Side-chain substitutions in an antibody Fv directed at a Bacillus group-specific protein

The starting design is an antibody Fv, modelled with its third heavy-chain loop lying along a strand of the target, a group-specific protein from Bacillus. The structures and binding effects described here may be plausible, but all are computed rather than measured.

Target sequence: MEHLEKVNRPQNLDEFIQQRCIVAIDKKIEAQLFYKACMKAFGLTKVSFIGTRTFYKNLKNMGLVLKKSNNNKIYIFGLTLK

Starting design: VH: QVQLVQSGAEVKKPGSSVKVSCKASGGTSSSYAISWVRQAPGQGLEWMGWIFPQPDIINYAQKFQGRVIITADESSNTAYMELNSLKSEDTAVYYCAKFTAIYSIVGGYTKDYFEFIWGQGTMVTVSS VL: DIVLTQTPLSLPVSLGDQASISCRSSQSISPSSPFIHLHWYLQKPGQSPKLLIYKISNRSSGVPDRFSGSGSGTDFTLKISRVEAEDLGVYFCSQFNIMKYMTFGAGTKLELK

Predicted starting complex, target first:
């Protein structure tokens, strides 16, 4: 069904968050894990390569807070995967 | 259920500092953050800053950056707001508020929750 | 930061009237946004503010159904279908950006003619 094929896969970060995430003030997720999940959901069918630096900048511009933790990993605060 | 009790009214001189406490009691919220908002006499509401359950996440309104310090002591369920270099224009009622926000879509079913519960307010008067 | 402009600043009414309060945002706020939300508060005389409507149209617990919120884009409205004495006070719209900041409109005073 032509009309239904776009419903099954998010086409951008906003759709991914709406479809696959919980947004809550007490949630966090490792940024690398979130990046991998997002890239997997896009199927790498996006025409341009997106590195983690640009991806993290886009998250900050959306209003998310990214911080490095004691284990030297970056965490995103305010959301997690479903 | 949740009650926020703030410290009592204060009278301060210009150039001094004030530290207002906000103690949360009751309730069983799984998470909460504390926002600080002030209201000058006859005026509107002005956001000052907030602190999240992760104590290293604190945001200040630009107007108060450098003059306000927001802290929390989780062991006593108490948050504090300290305002330095007081001026007569800082005369206001200072409120704390507890808030919780959860936004998700579950199986095509939207599940949103928002709660914003205000303390009783603390009058701070700055007079020369 | 998102600036909120409320109109009118004062709204005189008779009990039983319908009332309508406007809030305009300097930036678009989508009803489906997970991060930026528009809320309404009521501050009755001598009291702390209380949450009335969250995320444009959801009534907070205990809020009568005569209160309704609507809007999209930059234009938002709070309506009261039949004003009662307990509804008098100052109404504030507020923008809430999860994890970053919040802002308030200047308020609309609902008062008796």
């Amino acid at each position: 069904m032509e009309h239904l094929e776009k419903v099954n896969r998010p086409q951008n970060l906003d759709e991914f968050i709406q479809q696959r995430c919980i947004v809550a003030i007490d949630k966090k997720i490792e940024a690398q894990l979130f990046y991998k999940a997002c890239m997997k959901a896009f199927g790498l069918t996006k025409v341009s390569f997106i590195g983690t630096r640009t991806f993290y900048k886009n998250l900050k511009n959306m209003g998310l807070v990214l911080k490095k933790s004691n284990n030297n990993k970056i965490y995103i605060f305010g959301l997690t995967l479903k | 259920q949740v009650q926020l009790v703030q410290s009592g009214a204060e009278v301060k001189k210009p150039g001094s500092s004030v530290k207002v406490s906000c103690k949360a009691s009751g309730g069983t919220s799984s998470s909460y953050a504390i926002s600080w908002v002030r209201q000058a006499p006859g005026q509107g509401l002005e956001w000052m800053g907030w602190i999240f359950p992760q104590p290293d996440i604190i945001n200040y309104a630009q107007k108060f950056q450098g003059r306000v310090i927001i802290t929390a002591d989780e062991s006593s369920n108490t948050a504090y707001m300290e305002l330095n270099s007081l001026k007569s224009e800082d005369t206001a009622v200072y409120y704390c508020a507890k808030f919780t926000a959860i936004y998700s879509i579950v199986g095509g079913y939207t599940k949103d929750y928002f709660e914003f519960i205000w303390g009783q307010g603390t009058m701070v008067t700055v007079s020369s | 930061d998102i600036v909120l402009t409320q109109t009118p600043l004062s709204l005189p009414v008779s009990l039983g009237d319908q009332a309508s309060i406007s809030c305009r945002s300097s930036q678009s706020i989508s009803p489906s946004s997970p991060f930026i939300h528009l809320h309404w508060y009521l501050q009755k005389p001598g009291q702390s503010p209380k949450l009335l409507i969250y995320k444009i149209s959801n009534r907070s617990s205990g809020v009568p159904d005569r209160f309704s919120g609507s809007g999209s884009g930059t234009d938002f409205t709070l309506k009261i279908s039949r004003v009662e004495a307990e509804d008098l006070g100052v109404y504030f719209c507020s923008q809430f950006n999860i994890m970053k900041y919040m802002t308030f409109g200047a308020g609309t005073k609902l008062e008796l003619k």

Binder residues are marked HC (heavy chain) or LC (light chain), and unmarked residues belong to the target. Numbering is sequential along each chain and follows no antibody scheme.

In CDR-H3, HC Ala101 and HC Tyr103 hydrogen-bond, backbone to backbone, with Ile25 and Val23. HC Phe52, HC Phe99, LC Ile98 and LC Met99 surround Ile25, while HC Ile57 rests on Phe77. LC Phe35 covers a hydrophobic patch formed by Ile17, Val23, Met62 and Leu64. Each variant is built on and compared with the best design so far, termed the reference.

1. For the variant combining HC Ile57 to Ala, HC Phe99 to Tyr and HC Tyr103 to Leu, predicted binding strength shrinks sharply. The original side chains lie against Phe77, Ile25 and Val23, respectively, but the variant cannot be placed reliably. Smaller side chains at HC 57 and HC 103 may remove useful packing, although no substitution can be blamed individually.

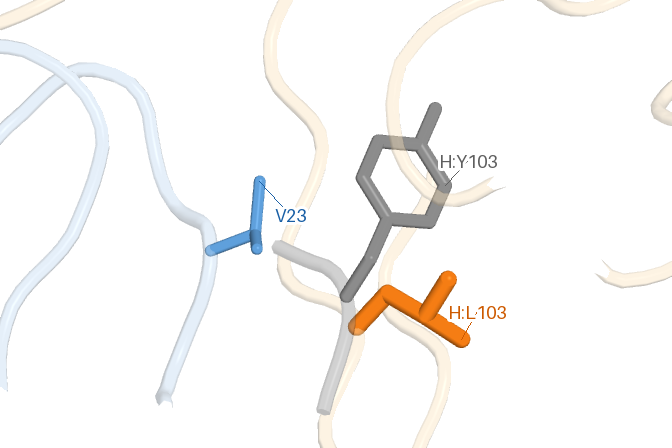
HC Tyr103 to Leu beside Val23, with the old side chain in gray, the new one in orange and the target in blue. These views use one predicted model apiece and draw its polar contacts as dashes; the discussion ignores those that don't recur across predictions.

2. After HC Ser31 to Gly and HC Phe99 to Leu, the binder is expected to lose affinity relative to the reference. The serine originally meets Asp26 and the phenylalanine Ile25. The variant's position on the target is uncertain, so a looser CDR-H1 and poorer cover for Ile25 remain conjectures.

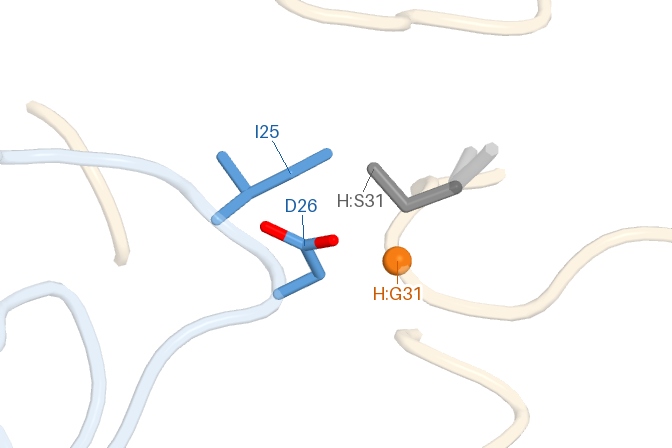
HC Ser31 to Gly near Ile25 and Asp26, with the variant overlaid on the reference pose.

3. With HC Ile57 to Leu, affinity for the target is predicted to increase. Isoleucine contacts Phe77, whereas leucine also reaches Val65 and Lys67. Moving the branch one carbon outward apparently fits these strand residues better, even though LC Pro34 draws away from Ile17. This variant becomes the reference.

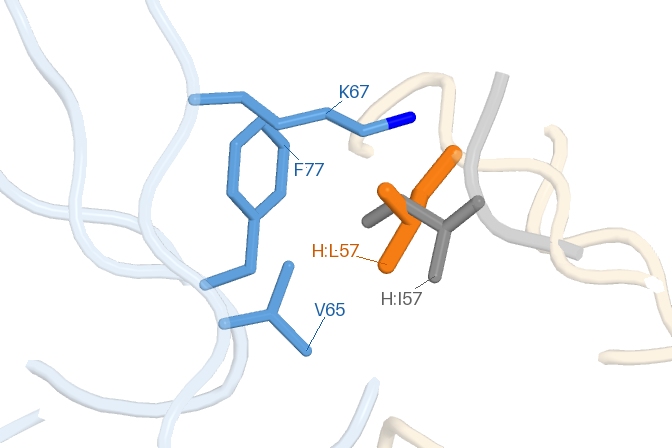
HC Ile57 to Leu with Val65, Lys67 and Phe77.

4. Computation for LC Phe35 to Asp and LC Ile98 to Val gives much weaker binding. In the reference, the phenylalanine covers Ile17, Val23 and Leu64, and the isoleucine meets Ala24 and Ile25. No dependable arrangement emerges for the variant. Burying a carboxylate in a hydrophobic patch is probably costly, and the shorter valine may add to the loss.

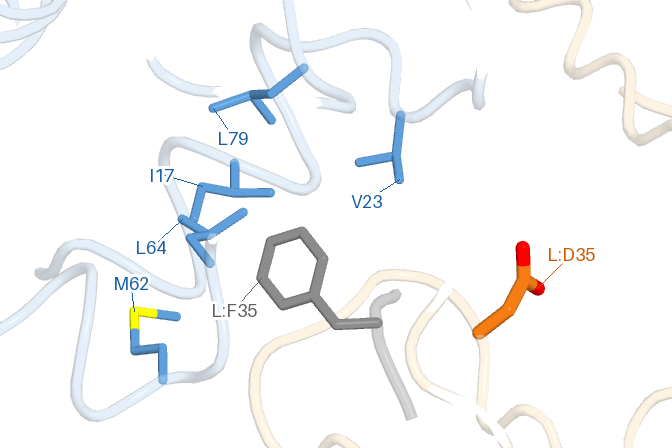
LC Phe35 to Asp, overlaid on the reference pose, near Ile17, Val23, Met62 and Leu64.

5. Computationally, the binder carrying HC Asn59 to Phe, HC Ser104 to Gln and LC Pro34 to Phe binds far less favorably than the reference. Both rings turn marginal contacts into packing, HC Phe59 against Val65 and Lys67, and LC Phe34 against Ile17 and Gln18. However, HC Gln104 largely gives up the serine's contact with Ile22, HC Leu57 loses Val65, and LC Ile98 loses Ala24. The added bulk may displace existing interactions.

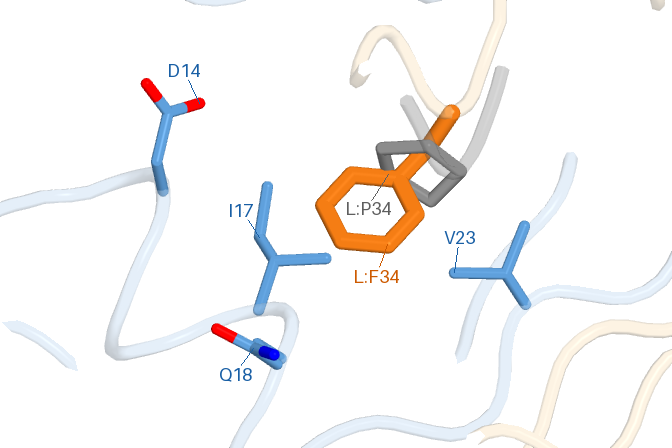
LC Pro34 to Phe with Asp14, Ile17, Gln18 and Val23.

6. For the variant with HC Tyr32 to Trp, HC Phe52 to Leu and HC Pro55 to Asp, modelled binding strength declines. The aspartate forms a salt bridge with Lys28 and keeps the proline's contact with Phe77, but not that with Asp26. The leucine only grazes Ile25, where phenylalanine packs, and the tryptophan loses the tyrosine's faint contact there. The new charge pair seems insufficient to offset the lost packing.

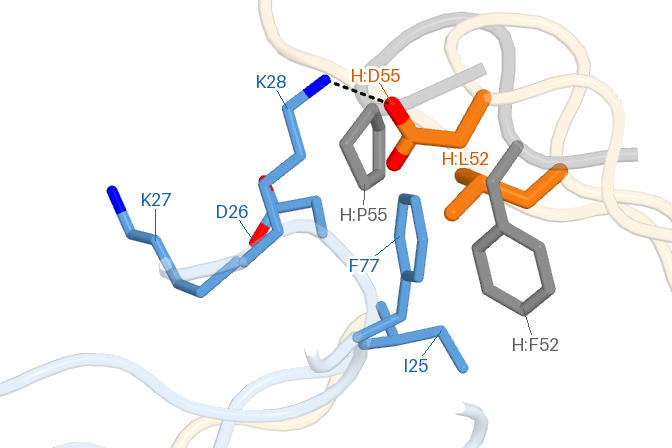
HC Pro55 to Asp and HC Phe52 to Leu with Ile25, Asp26, Lys28 and Phe77.

7. After HC Ile102 to Thr, predicted affinity is roughly on a par with the reference. Both β-branched side chains rest on Ala24, suggesting that this contact tolerates a smaller, more polar residue. The substitution is not carried forward.

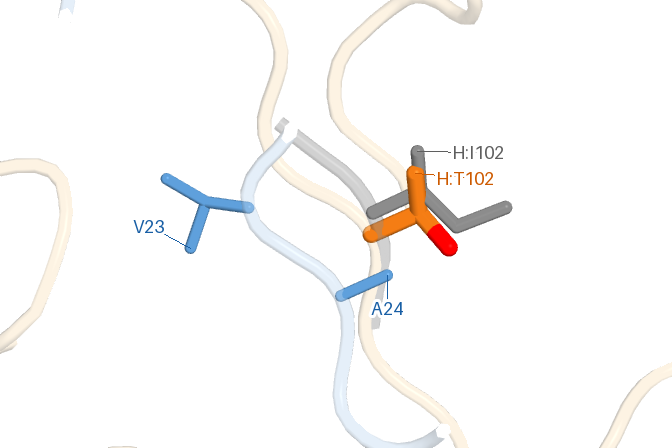
HC Ile102 to Thr beside Val23 and Ala24.

8. With HC Gln54 to Lys and LC Pro34 to Phe, affinity is expected to rise. The lysine settles against Asp26, which glutamine only brushes; their opposite charges may help, although no salt bridge is modelled. The phenylalanine replaces the proline's glancing contacts with packing across the helical residues Asp14, Ile17 and Gln18. Neither contribution is isolated, but the shared ring suggests that variant 5 suffers from its heavy-chain substitutions. Both substitutions enter the reference.

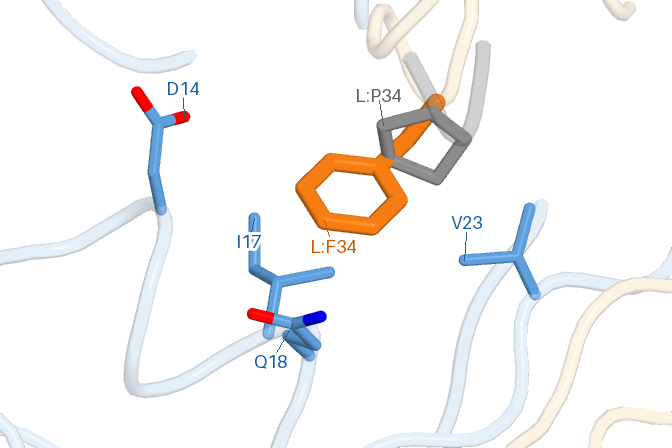
LC Pro34 to Phe alongside Asp14, Ile17, Gln18 and Val23.

9. Computed binding for HC Lys54 to Arg with LC Met99 to His is much weaker. Arginine retains little of the lysine's contact with Asp26. Methionine lies against Ile25, Phe77 and Gly78; histidine exchanges Gly78 for Val65 and adds a hydrogen bond to the Ile25 backbone. CDR-H2 also loses backbone hydrogen bonds to Lys28 and Lys67. A rigid, polar ring may suit this hydrophobic site less well than flexible methionine, though the arginine could share responsibility.

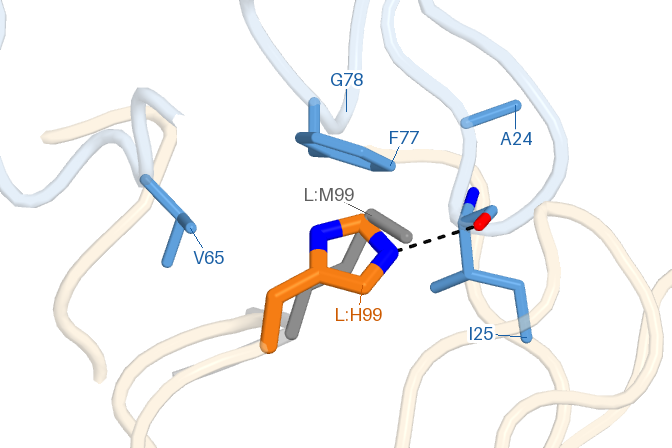
LC Met99 to His among Ile25, Val65, Phe77 and Gly78.

10. In the calculations, the binder carrying HC Ala33 to Gly binds less favorably than the reference. Either residue only skims Ile25, so the contacts do not explain the result. Glycine might make CDR-H1 more flexible.

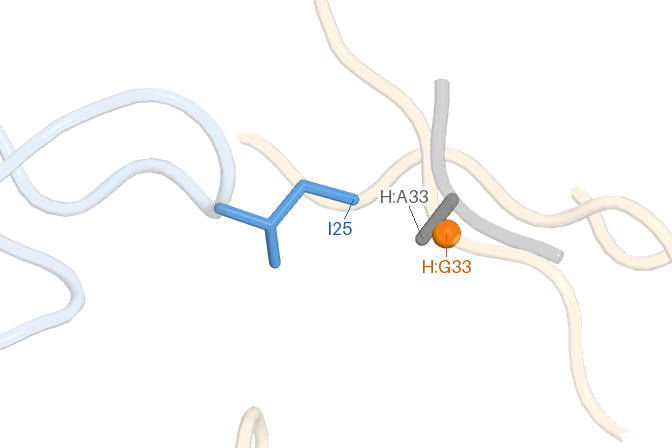
HC Ala33 to Gly near Ile25.

11. For the variant combining HC Ala101 to Tyr, HC Ile105 to Val and LC Ile98 to Tyr, predicted binding strength grows. HC Tyr101 keeps the backbone pairing with Ile25 and adds contact with Val23. HC Val105 gives up Gln18 but retains the backbone hydrogen bond to Lys82. LC Tyr98 extends beyond the isoleucine's contact with Ile25 to Val23, Leu64 and Gly78, and hydrogen-bonds to the backbones of Ala24 and Gly78. The rings plausibly fill space around the target strand, though their effects are not separated. All three substitutions join the reference.

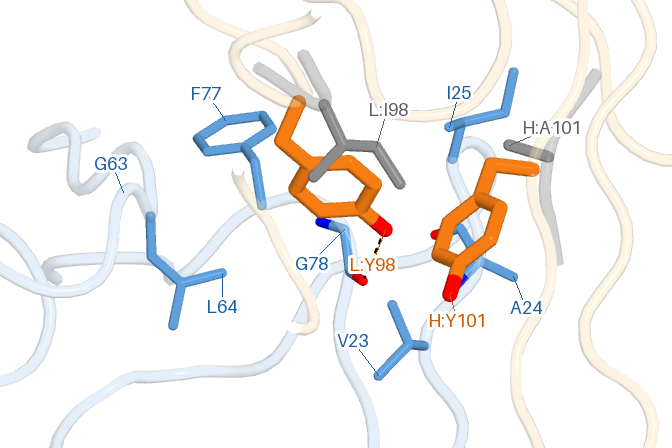
LC Ile98 to Tyr and HC Ala101 to Tyr with Val23, Ala24, Ile25, Leu64 and Gly78.

12. After HC Phe99 to Pro and LC Phe34 to Tyr, the binder shows a predicted loss of affinity. LC Tyr34 holds Ile17 but releases Asp14 and Gln18. HC 99 scarcely reaches Ile25 in either form, yet nearby HC Tyr101 loses Val23 and its pairing with Ile25, and HC Ile102 leaves Ala24. Proline may therefore distort CDR-H3, while the added hydroxyl may sit poorly against the helix.

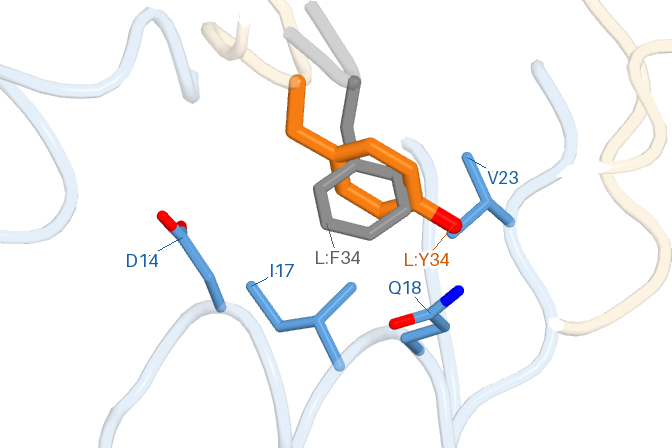
LC Phe34 to Tyr with Asp14, Ile17, Gln18 and Val23.

13. With HC Pro55 to Tyr, LC Phe35 to Leu and LC Tyr98 to Phe, affinity is predicted to fall steeply. HC Tyr55 preserves the proline's packing but trades the hydrogen bond to Lys28 for bonds to the Asp26 and Lys27 backbones. LC Leu35 keeps Met62 and Leu64 while losing Ile17, Val23 and Gly63. LC Phe98, lacking the hydroxyl, forfeits the hydrogen bonds to Ala24 and Gly78, and also leaves Leu64. Either light-chain loss could plausibly matter.

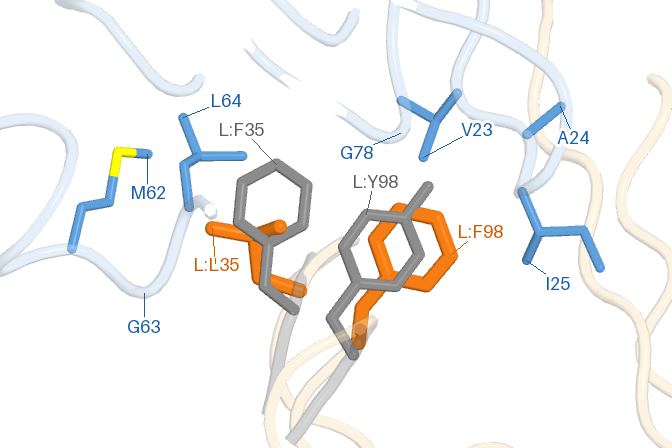
LC Tyr98 to Phe and LC Phe35 to Leu with Val23, Ala24, Met62, Leu64 and Gly78.

14. Computation for LC Tyr98 to Asp gives weaker binding. The tyrosine's packing and hydrogen bonds give way to tenuous contacts with Gly63, Leu64, Val65 and Phe77. This lone substitution supports a role for the tyrosine, since aspartate is probably too short and too polar to fill the site.

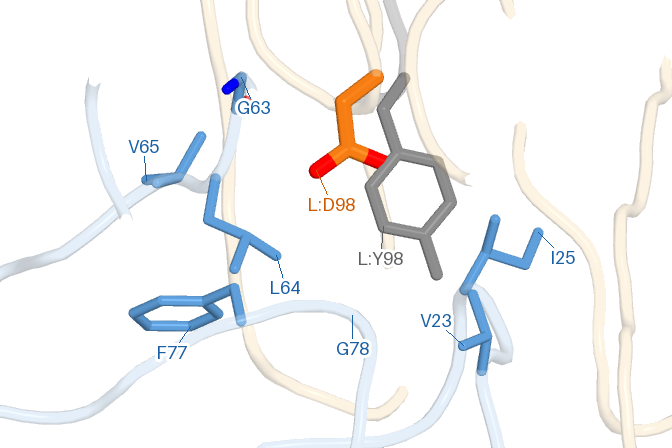
LC Tyr98 to Asp among Val23, Ile25, Leu64, Phe77 and Gly78.

15. As modelled, the binder carrying HC Ile102 to Val, HC Tyr103 to Phe and HC Val105 to Arg binds comparably to the reference. Phenylalanine reproduces the tyrosine's contacts with Gln18 and Val23, suggesting that this hydroxyl is dispensable. Arginine keeps the backbone bond to Lys82 and adds a hydrogen bond to Gln18. That gain may balance looser contact between HC Val102 and Ala24 and the lost pairing of HC Tyr101 with Ile25. The reference is retained.

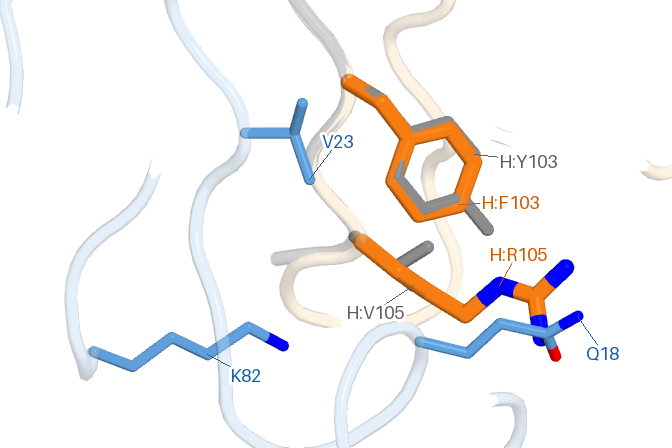
HC Tyr103 to Phe and HC Val105 to Arg with Gln18, Val23 and Lys82.

The best design overall is variant 11, which is predicted to bind far better than the starting design and has a confidently modelled interface. It carries HC Gln54 to Lys, HC Ile57 to Leu, HC Ala101 to Tyr, HC Ile105 to Val, LC Pro34 to Phe and LC Ile98 to Tyr.

Final design: VH: QVQLVQSGAEVKKPGSSVKVSCKASGGTSSSYAISWVRQAPGQGLEWMGWIFPKPDLINYAQKFQGRVIITADESSNTAYMELNSLKSEDTAVYYCAKFTYIYSVVGGYTKDYFEFIWGQGTMVTVSS VL: DIVLTQTPLSLPVSLGDQASISCRSSQSISPSSFFIHLHWYLQKPGQSPKLLIYKISNRSSGVPDRFSGSGSGTDFTLKISRVEAEDLGVYFCSQFNYMKYMTFGAGTKLELK

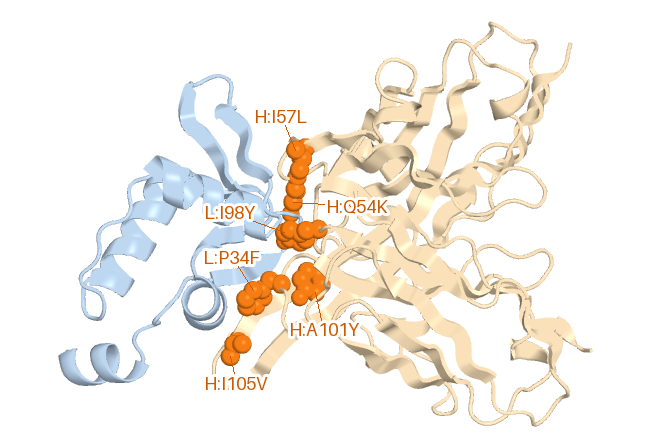
The final complex, with the target in pale blue, the binder in pale orange and side chains that differ from the start as orange spheres.

The predictions favor a binder that pairs the backbone of HC 101 and HC 103 with Ile25 and Val23 and surrounds that segment with hydrophobic side chains. The clearest preferences, supported by single substitutions, are leucine at HC 57 against Val65, Lys67 and Phe77; tyrosine at LC 98, where it both packs and hydrogen-bonds; and alanine over glycine at HC 33. Combined substitutions point more tentatively to phenylalanine at LC 34 on the helix and at LC 35 on the adjoining patch, to HC Phe52 and LC Met99 around Ile25, to aromatic rings at HC 101 and HC 103, and to lysine at HC 54 beside Asp26. HC 102 and HC 105 appear more permissive.

The predictions disfavor acidic residues in the hydrophobic light-chain sites and, less certainly, smaller replacements for the interfacial rings, histidine at LC 99 and proline at HC 99. They offer little reason to pursue a new salt bridge or hydrogen bond at the expense of established packing.